# Reading an antibody interface with a PTS IIB component

The surface this antibody covers has an acidic helix near the target's C-terminus, a largely nonpolar patch where the two ends of the chain come together, and the edge of a strand. The target is the N-acetylglucosamine-specific IIB component of a Glc-family phosphotransferase system (PTS) from Actinomycetes, possibly one domain of the full protein.

Target sequence: MSQAADILAALGGAQNVVEIEPCITRLRTEVRDPSLVDERALRAAGAHGVLTSGDVVQVVLGPTADVVASDIDDLL

The binder is an antibody Fv, made of a heavy variable domain (VH) and a light variable domain (VL).

Starting design: VH: EVQLVQSGAEVKKPGASVKVSCKASGYTFTSYAMHWVRQAPGQGLEWIGGIAQLFRAPIYRRKFQGRVTMTADTSTSTVYMELSSLRSEDTAVYYCARKLRGSLAYWGQGTLVTVSS VL: DVQVTQSPSSLSASVGDRVTITCRSSQSLRYSETTDRLSWYLHKPGKAPQLLIYEASKRASGVPDRFSGSGSGTDFTLTISSLQPEDFATYYCMQLLAMRATFGQGTKVEIK

This is the structural model for those sequences.
């Protein structure tokens, strides 16, 4: 499974994700149910940090954020 | 070579359902979402919905919510679109199209669905 | 929902003419610092649509150099630098910034 697929699964799967966009070094995601987000799995998939505020989950990836976001978007 | 091959033309009566298939080849089936687009006579292109096959997670245009079901069979690399409660305005050519970088890069040959009133 | 509006709805031109078609989005289509999620398609009756331009300005494989895309944010342009007889078709822009797509209404290009 690719890094993109691992991150998407850790966000609770495609059905839990409303929106994903790159924001410089982060994936800014909106999810339906933040309790389905697995922060340990996100870190195992390469996240340097995870910032949660309500339904918004930001995944810190560094300079590859654009490429990873595009790969995740291709899945969806 | 990426190929999307759709099932043949259908003629249906109002109130019936239609299920169109789209068999994919030439790429890793689960790595790219599949979308469905239609064109009714004299009309523009209209997006119906898409499916993330890896997660079997469809997203539908709100207009079609409740009438459309999109599914995938990874063992045959095939996606399906079923449209129920057909009306005459559903007469159209239906296309599957594969997503790449926010675009629809590869298209099936199209399936004509005719709903006679 | 993101609205996408094309202009003009139709146009007539001669072989060799420069043709421009515009596409305006109700929201920014900026995906990253360098990319916008706007694409252009050519569609002829009886054939599947053909991707011409993706990410606002990138030419799809096999698409002739006379087709170019430009713009960012909310305003985008497709240019055909020297119209050929095979270019009469209907052209569509499409946004797919998130998981829901929106097509423009189309621009029919007719050869005089």
């Amino acid at each position: 499974m690719s890094q993109a697929a691992d991150i998407l699964a850790a966000l609770g799967g495609a059905q839990n994700v409303v929106e994903i966009e790159p924001c410089i070094t982060r994936l800014r995601t909106e999810v339906r149910d933040p309790s389905l987000v697995d922060e340990r799995a996100l870190r195992a998939a390469g996240a340097h940090g995870v910032l949660t505020s309500g339904d918004v989950v930001q995944v810190v990836l560094g300079p590859t954020a654009d490429v990873v976001a595009s790969d995740i978007d291709d899945l969806l | 070579e990426v190929q999307l091959v759709q099932s043949g033309a259908e003629v249906k009566k109002p109130g019936a359902s239609v299920k169109v298939s789209c068999k994919a080849s030439g790429y890793t089936f689960t790595s790219y979402a599949m979308h469905w687009v239609r064109q009714a006579p004299g009309q523009g292109l209209e997006w119906i919905g898409g499916i993330a096959q890896l997660f079997r997670a469809p997203i539908y245009r709100r207009k079609f919510q409740g009438r459309v079901t999109m599914t995938a069979d990874t063992s045959t690399s095939t996606v399906y679109m079923e449209l129920s409660s057909l009306r005459s305005e559903d007469t159209a050519v239906y296309y599957c199209a594969r997503k790449l970088r926010g675009s629809l890069a590869y298209w099936g040959q199209g399936t004509l669905v005719t709903v006679s009133s | 929902d993101v609205q996408v509006t094309q202009s003009p709805s139709s146009l007539s031109a001669s072989v060799g003419d420069r043709v421009t078609i515009t596409c305006r989005s109700s929201q920014s289509l900026r995906y990253s610092e360098t990319t916008d999620r706007l694409s252009w398609y050519l569609h002829k009756p009886g054939k599947a649509p053909q991707l011409l331009i993706y990410e606002a300005s990138k030419r799809a494989s096999g698409v002739p150099d006379r087709f170019s895309g430009s713009g960012s944010g909310t305003d985008f342009t497709l240019t055909i630098s020297s119209l050929q007889p095979e270019d009469f078709a209907t052209y569509y822009c499409m946004q797919l910034l998130a998981m829901r797509a929106t097509f423009g209404q189309g621009t029919k290009v007719e050869i005089k």

All structures and binding outcomes here are computed, so experiments might tell a different story. Numbering runs sequentially along each chain and follows no antibody scheme.

At the start, VH Lys99 and Arg101 form salt bridges with the target's acidic helix, while VH Phe55 rests against target Leu8, Ala9, Gly13 and Ala14. Each variant is made from the best design so far and compared with it.

## The VL loops beside the strand and helix

VL Ala98, in CDR-L3, only grazes target Asp73. What follows from changing alanine 98 to asparagine?

Prediction: The variant ranks better, and the edit is carried forward. Asn98 brushes target Glu19, while VL Tyr31 loses a hydrogen bond to the backbone of target Ser70. These small shifts do not explain the gain.

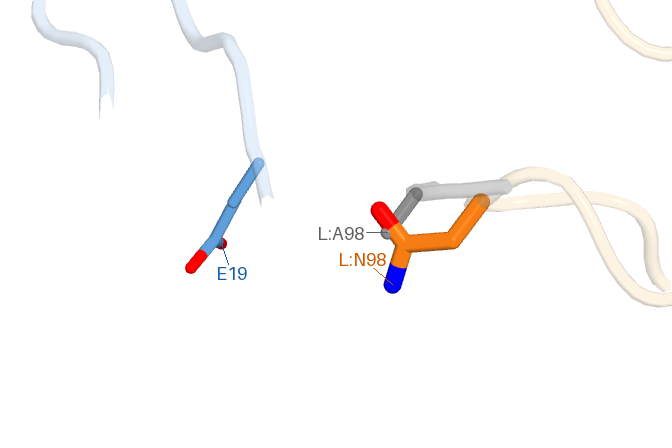
VL alanine 98 to asparagine, with the old side chain in gray, the new one in orange and target Glu19 in blue. These views use one predicted model apiece and draw its polar contacts as dashes; the text follows the consensus of the predictions, so the two can differ.

In CDR-L1, VL Tyr31 lies against target Pro22 and hydrogen-bonds to the backbone of Ala69. How does tyrosine 31 to phenylalanine fare?

Prediction: It ranks better and becomes the best design so far. The hydrogen bond disappears with the hydroxyl, but the ring now meets target Pro22, Ala69, Ser70 and Asp73. Broader packing probably outweighs the lost bond.

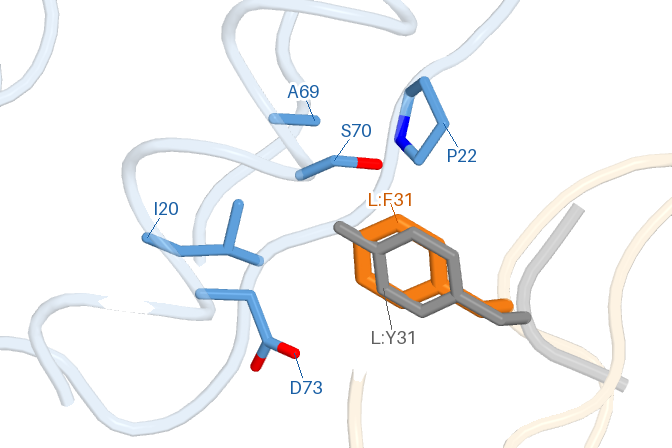
VL tyrosine 31 to phenylalanine, with target Ile20, Pro22, Ala69, Ser70 and Asp73.

## The VH rim

VH Ser31, in CDR-H1, makes only faint contact with target Asp74 and Leu75. What is the effect of serine 31 to glutamate?

Prediction: The ranking is about the same, and serine stays. Glutamate touches the same residues just as lightly, so its charge may sit too far out to matter.

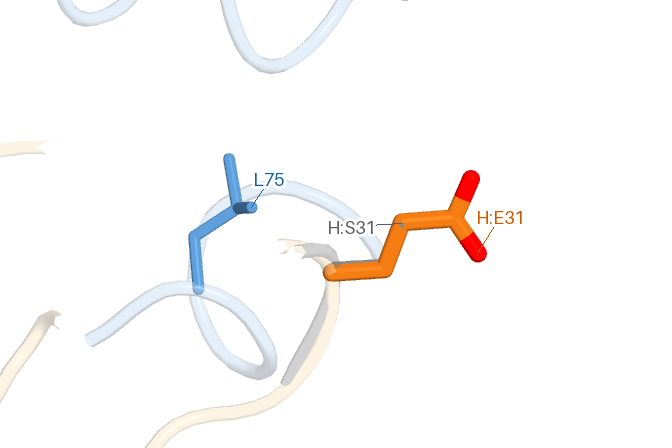
VH serine 31 to glutamate, beside target Leu75.

VH Pro58, in CDR-H2, just reaches target Gln15. Where does proline 58 to arginine leave the design?

Prediction: It ranks worse, so proline is kept. Arginine finds no lasting contact with the target. Proline restricts the backbone and may help hold this loop in shape.

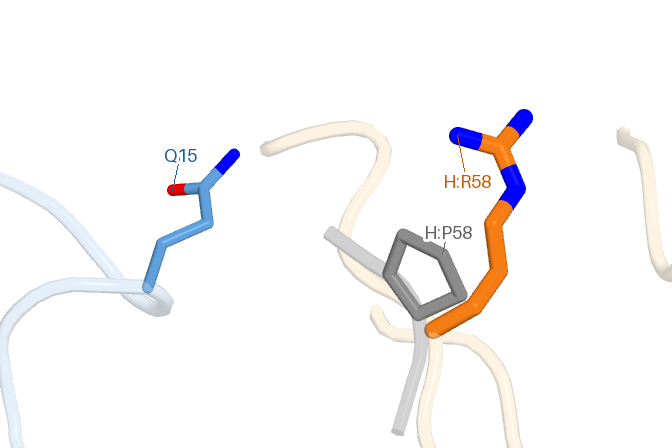
VH proline 58 to arginine, near target Gln15.

## Along the acidic helix and Pro22

VL Phe31 spans target Pro22, Ala69, Ser70 and Asp73. What happens with phenylalanine 31 to leucine?

Prediction: This variant ranks worse, and phenylalanine remains. Leucine packs only against Pro22. Although nonpolar, it seems to lack the reach and flat face needed to cover the helix as well.

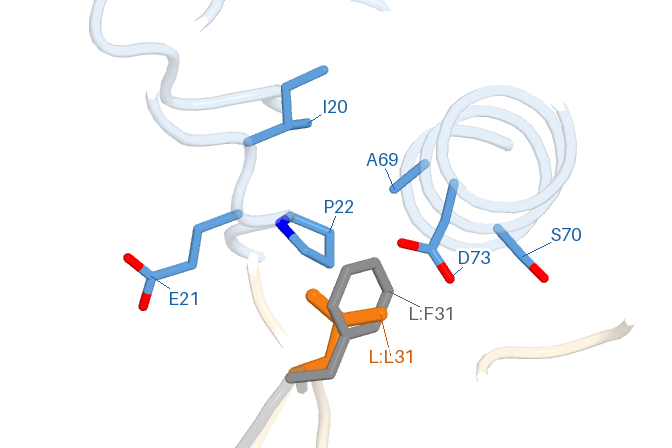
VL phenylalanine 31 to leucine, with target residues including Pro22, Ala69, Ser70 and Asp73.

VH Arg101, in CDR-H3, forms salt bridges with target Asp71 and Asp74, rests on Ser70 and hydrogen-bonds to that residue's backbone. VL Asn98 skims target Val18, Glu19 and Ile20. What comes of combining VH arginine 101 to glutamate with VL asparagine 98 to threonine?

Prediction: The pair ranks about the same and is not kept. Glu101 retains only the hydrogen bond from its own backbone to target Asp74, and Thr98 grazes target Asp73. Elsewhere, VL Arg37 gains a hydrogen bond to target Ser70, and VH Lys99 comes away from target Leu76. The salt bridges may contribute little, though the two edits could also offset each other.

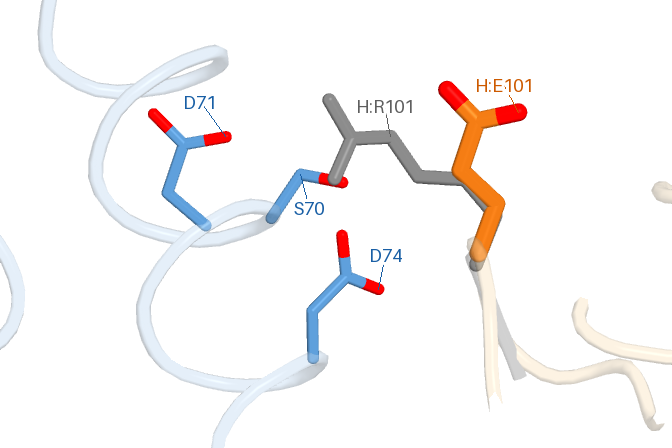
VH arginine 101 to glutamate, with target Ser70, Asp71 and Asp74.

VL Ser32 sits against target Pro22. How does the design respond to serine 32 to methionine?

Prediction: It ranks far worse, and serine is retained. Methionine keeps the Pro22 contact and extends to target Ala65, Asp66 and Ala69. One possible reason is that the long side chain crowds CDR-L1 against the helix, adding contact at the expense of fit.

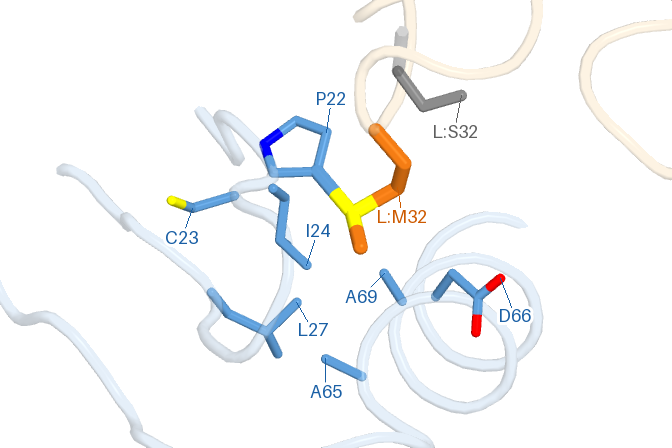
VL serine 32 to methionine, with target residues including Pro22, Ala65, Asp66 and Ala69.

## Around the target's chain ends

VH Ser31 lies at the fringe of target Asp74 and Leu75. What does serine 31 to glycine do?

Prediction: The ranking hardly moves, so serine stays. Glycine makes the same faint contacts, and VH Lys99 loses its packing against target Leu76. Taken with the glutamate variant, this suggests that the side chain at VH 31 matters little.

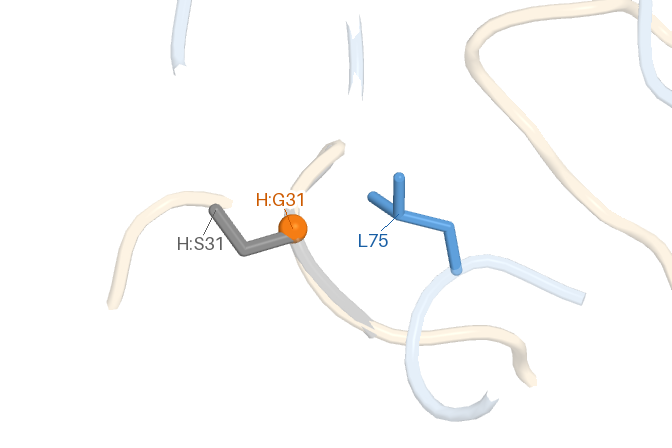
VH serine 31 to glycine, beside target Leu75.

VH Leu54, in CDR-H2, leans on target Met1. How does leucine 54 to valine compare?

Prediction: Valine ranks worse and is dropped. It no longer packs against Met1 and only brushes target Leu75, probably because the shorter side chain cannot span the gap.

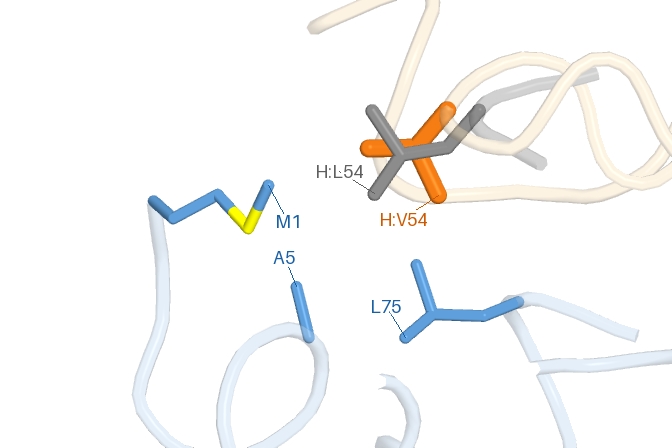
VH leucine 54 to valine, with target Met1, Ala5 and Leu75.

In the same loop, VH Ala52 nestles against target Leu76. What is the result of alanine 52 to glycine?

Prediction: The two rank about level, and alanine remains. Glycine has only slight contact with target Leu75 and Leu76, and VH Lys99 also loses its packing on Leu76. New contacts may compensate: VH Leu54 reaches target Ala5, and VL Arg37 hydrogen-bonds to target Ser70.

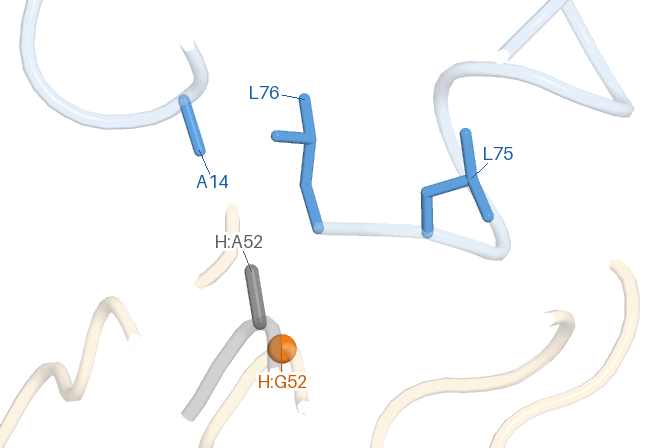
VH alanine 52 to glycine, with target Ala14, Leu75 and Leu76.

## The acidic residues facing VL

VL Asn98 lightly touches the target strand at Val18, Glu19 and Ile20. What happens on changing asparagine 98 to lysine?

Prediction: The variant ranks about the same, and asparagine is kept. Lysine lies along Glu19 and forms a salt bridge with it. Such a pair may gain little overall, since both charges give up some water and the lysine loses flexibility.

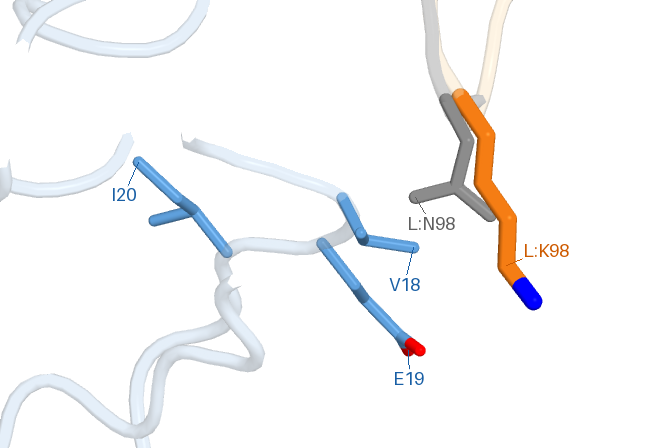
VL asparagine 98 to lysine, with target Val18, Glu19 and Ile20.

VL Arg37, in CDR-L1, has a salt bridge with target Asp73. How does arginine 37 to threonine rank?

Prediction: It comes out about even, so arginine stays. Threonine has no persistent target contact, and VH Arg101 also loses its contacts with target Ser70 and its salt bridge with Asp71. These interactions appear dispensable, perhaps because VH Lys99 still pairs with target Asp73.

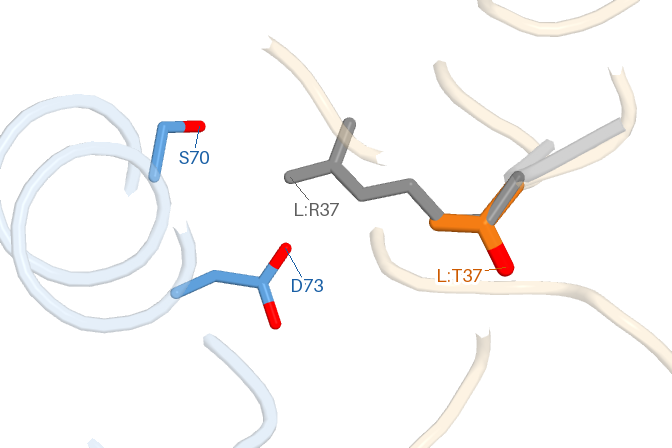
VL arginine 37 to threonine, with target Ser70 and Asp73.

## The loops surrounding target Leu76

The methyl side chain of VH Ala52 sits by target Leu76. What follows from alanine 52 to phenylalanine?

Prediction: The design ranks far worse, and alanine is retained. The ring contacts target Ala14 and Leu76, VH Leu54 reaches target Ala5, and VH Lys99 gains a hydrogen bond to the Leu76 backbone. Since glycine is tolerated here, the likely trouble is too much bulk for the space.

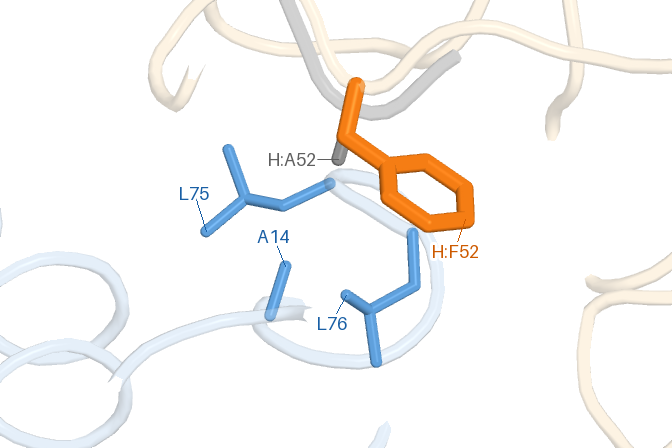
VH alanine 52 to phenylalanine, with target Ala14, Leu75 and Leu76.

VH Gly102, in CDR-H3, skirts target Asp73 and Asp74, while VL Met99, in CDR-L3, rests on target Val18 and Leu76. What do VH glycine 102 to histidine and VL methionine 99 to isoleucine do together?

Prediction: The ranking is essentially unchanged, and neither edit is kept. His102 packs against Asp73 and hydrogen-bonds to it through both backbone and side chain, while Ile99 meets target Val17 and Leu76. VH His35 gains a hydrogen bond to the Leu76 backbone. VH Lys99 shifts its packing from Asp73 to Asp74, and VL Phe31 trades target Ser70 and Asp73 for Glu21. Gains and losses may cancel, but neither edit can be judged alone.

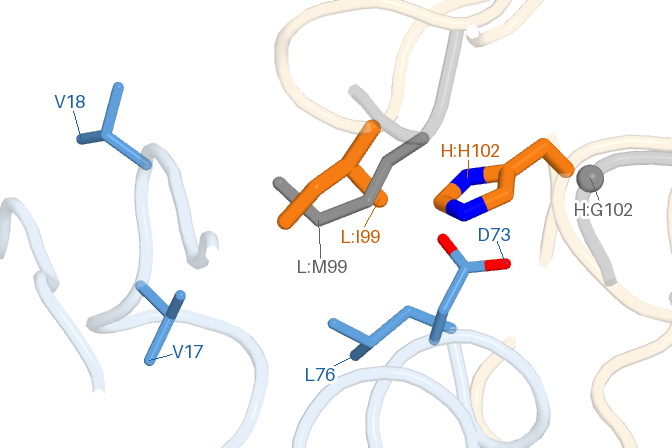
VL methionine 99 to isoleucine and VH glycine 102 to histidine, with target Val17, Val18, Asp73 and Leu76.

## The VH face from target Gln15 to Asp74

VH Pro58 has only a glancing contact with target Gln15. How does proline 58 to leucine fare?

Prediction: Leucine ranks worse and is set aside. It makes no stable target contact, and packing is lost between VH Ala57 and target Gln15 and between VL Met99 and target Val18. Both a charged and a nonpolar replacement rank worse, which supports a role for proline in shaping the loop.

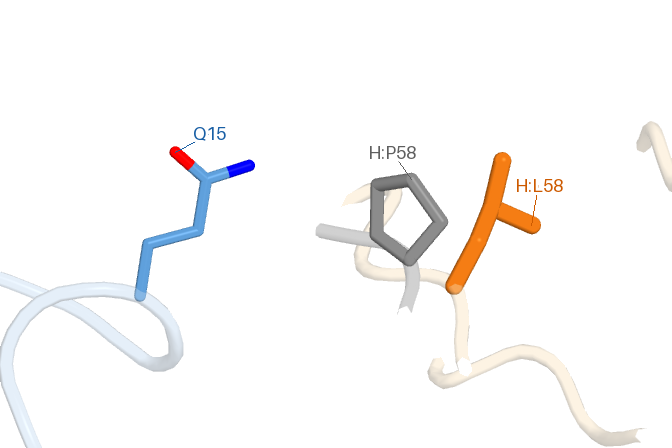
VH proline 58 to leucine, near target Gln15.

VH Arg101 engages target Ser70 and pairs with Asp71 and Asp74. What is the effect of arginine 101 to threonine alone?

Prediction: It ranks about the same, and arginine remains. Like glutamate, threonine keeps only the backbone hydrogen bond to Asp74, and VL Arg37 again bonds to target Ser70. The side chain at VH 101 therefore seems replaceable.

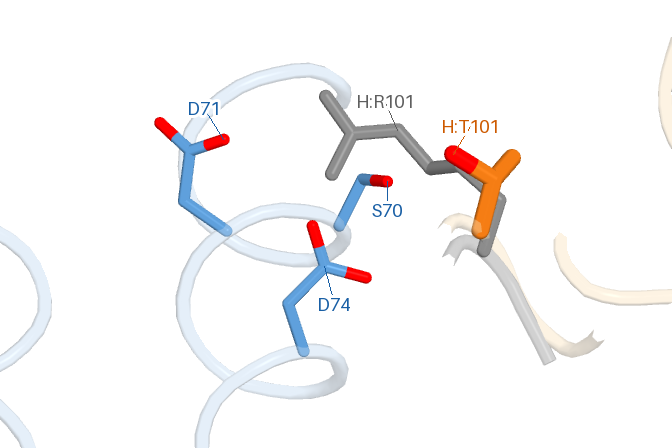
VH arginine 101 to threonine, with target Ser70, Asp71 and Asp74.

VH Tyr32, in CDR-H1, lies against target Asp74. Where does tyrosine 32 to histidine place the design?

Prediction: There is little difference in rank, so tyrosine stays. Histidine makes the same contact, suggesting that a smaller ring is enough.

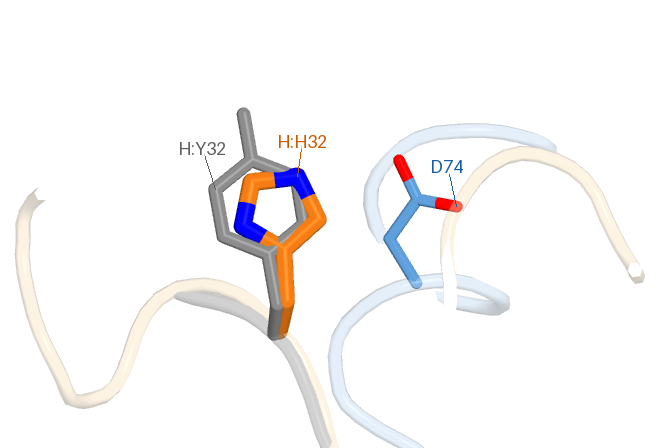
VH tyrosine 32 to histidine, beside target Asp74.

In CDR-H2, VH Gln53 has no consistent target contact, and VH Ala57 touches target Gln15. What comes of glutamine 53 to valine together with alanine 57 to tyrosine?

Prediction: The variant ranks better, and both edits are carried forward. Val53 grazes target Leu75, while Tyr57 covers target Ala14 as well as Gln15. The ring's wider packing is a plausible contributor, but no variant separates it from the effect of valine.

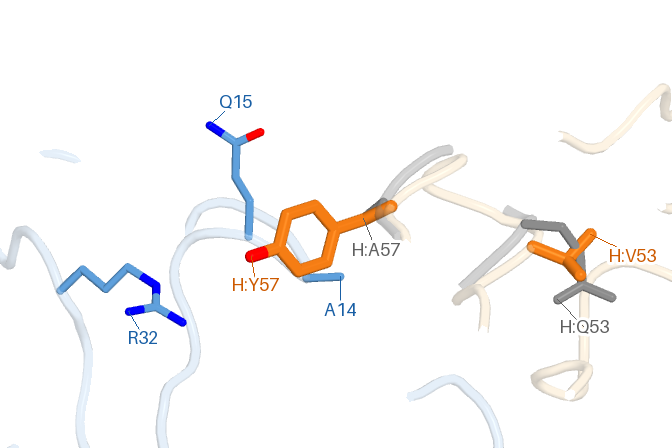
VH alanine 57 to tyrosine and glutamine 53 to valine, with target Ala14, Gln15 and Arg32.

## The whole interface

The best design overall combines VL alanine 98 to asparagine, VL tyrosine 31 to phenylalanine, VH glutamine 53 to valine and VH alanine 57 to tyrosine. It ranks far better than the start, and its interface is predicted with confidence.

Final design: VH: EVQLVQSGAEVKKPGASVKVSCKASGYTFTSYAMHWVRQAPGQGLEWIGGIAVLFRYPIYRRKFQGRVTMTADTSTSTVYMELSSLRSEDTAVYYCARKLRGSLAYWGQGTLVTVSS VL: DVQVTQSPSSLSASVGDRVTITCRSSQSLRFSETTDRLSWYLHKPGKAPQLLIYEASKRASGVPDRFSGSGSGTDFTLTISSLQPEDFATYYCMQLLNMRATFGQGTKVEIK

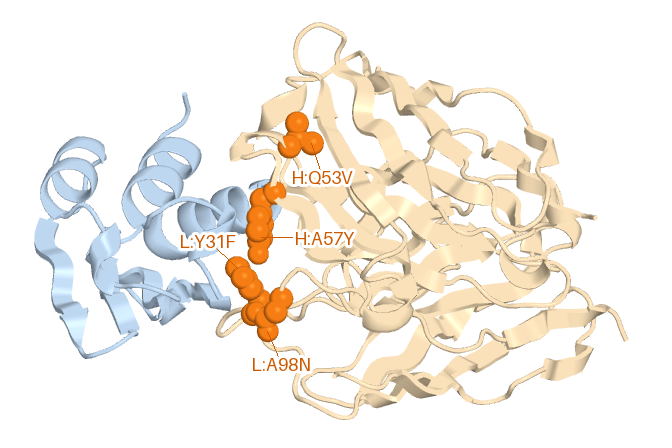
The final complex, with the target in pale blue, the binder in pale orange and side chains that differ from the start as orange spheres.

The predictions favor a binder whose side chains match the size of the spaces on this surface. At VL 31 that means phenylalanine, bridging target Pro22 and the acidic helix. At VL 98, asparagine ranks above alanine, and lysine does about as well as asparagine. In CDR-H2, they favor the reach of VH Leu54, proline at VH 58, and Val53 with Tyr57 as a pair.

The modelled interface also rests on VH Phe55 over the nonpolar patch, VH Lys99 paired with target Asp73, and a backbone hydrogen bond between VH Ala33 and target Asp74, although no variant tests these positions. VL 99 supplies a nonpolar side chain for target Leu76, and either tyrosine or histidine serves at VH 32.

The edits to avoid are those that put bulk at VH 52 or VL 32, replace VH Pro58, shorten VH Leu54 or remove the ring at VL 31. Despite the acidic surface, adding a salt bridge at VL 98 or removing those at VL 37 or VH 101 leaves predicted binding about the same. Against this target, the predictions favor close fit and a preserved loop shape over extra charge or extra contact alone.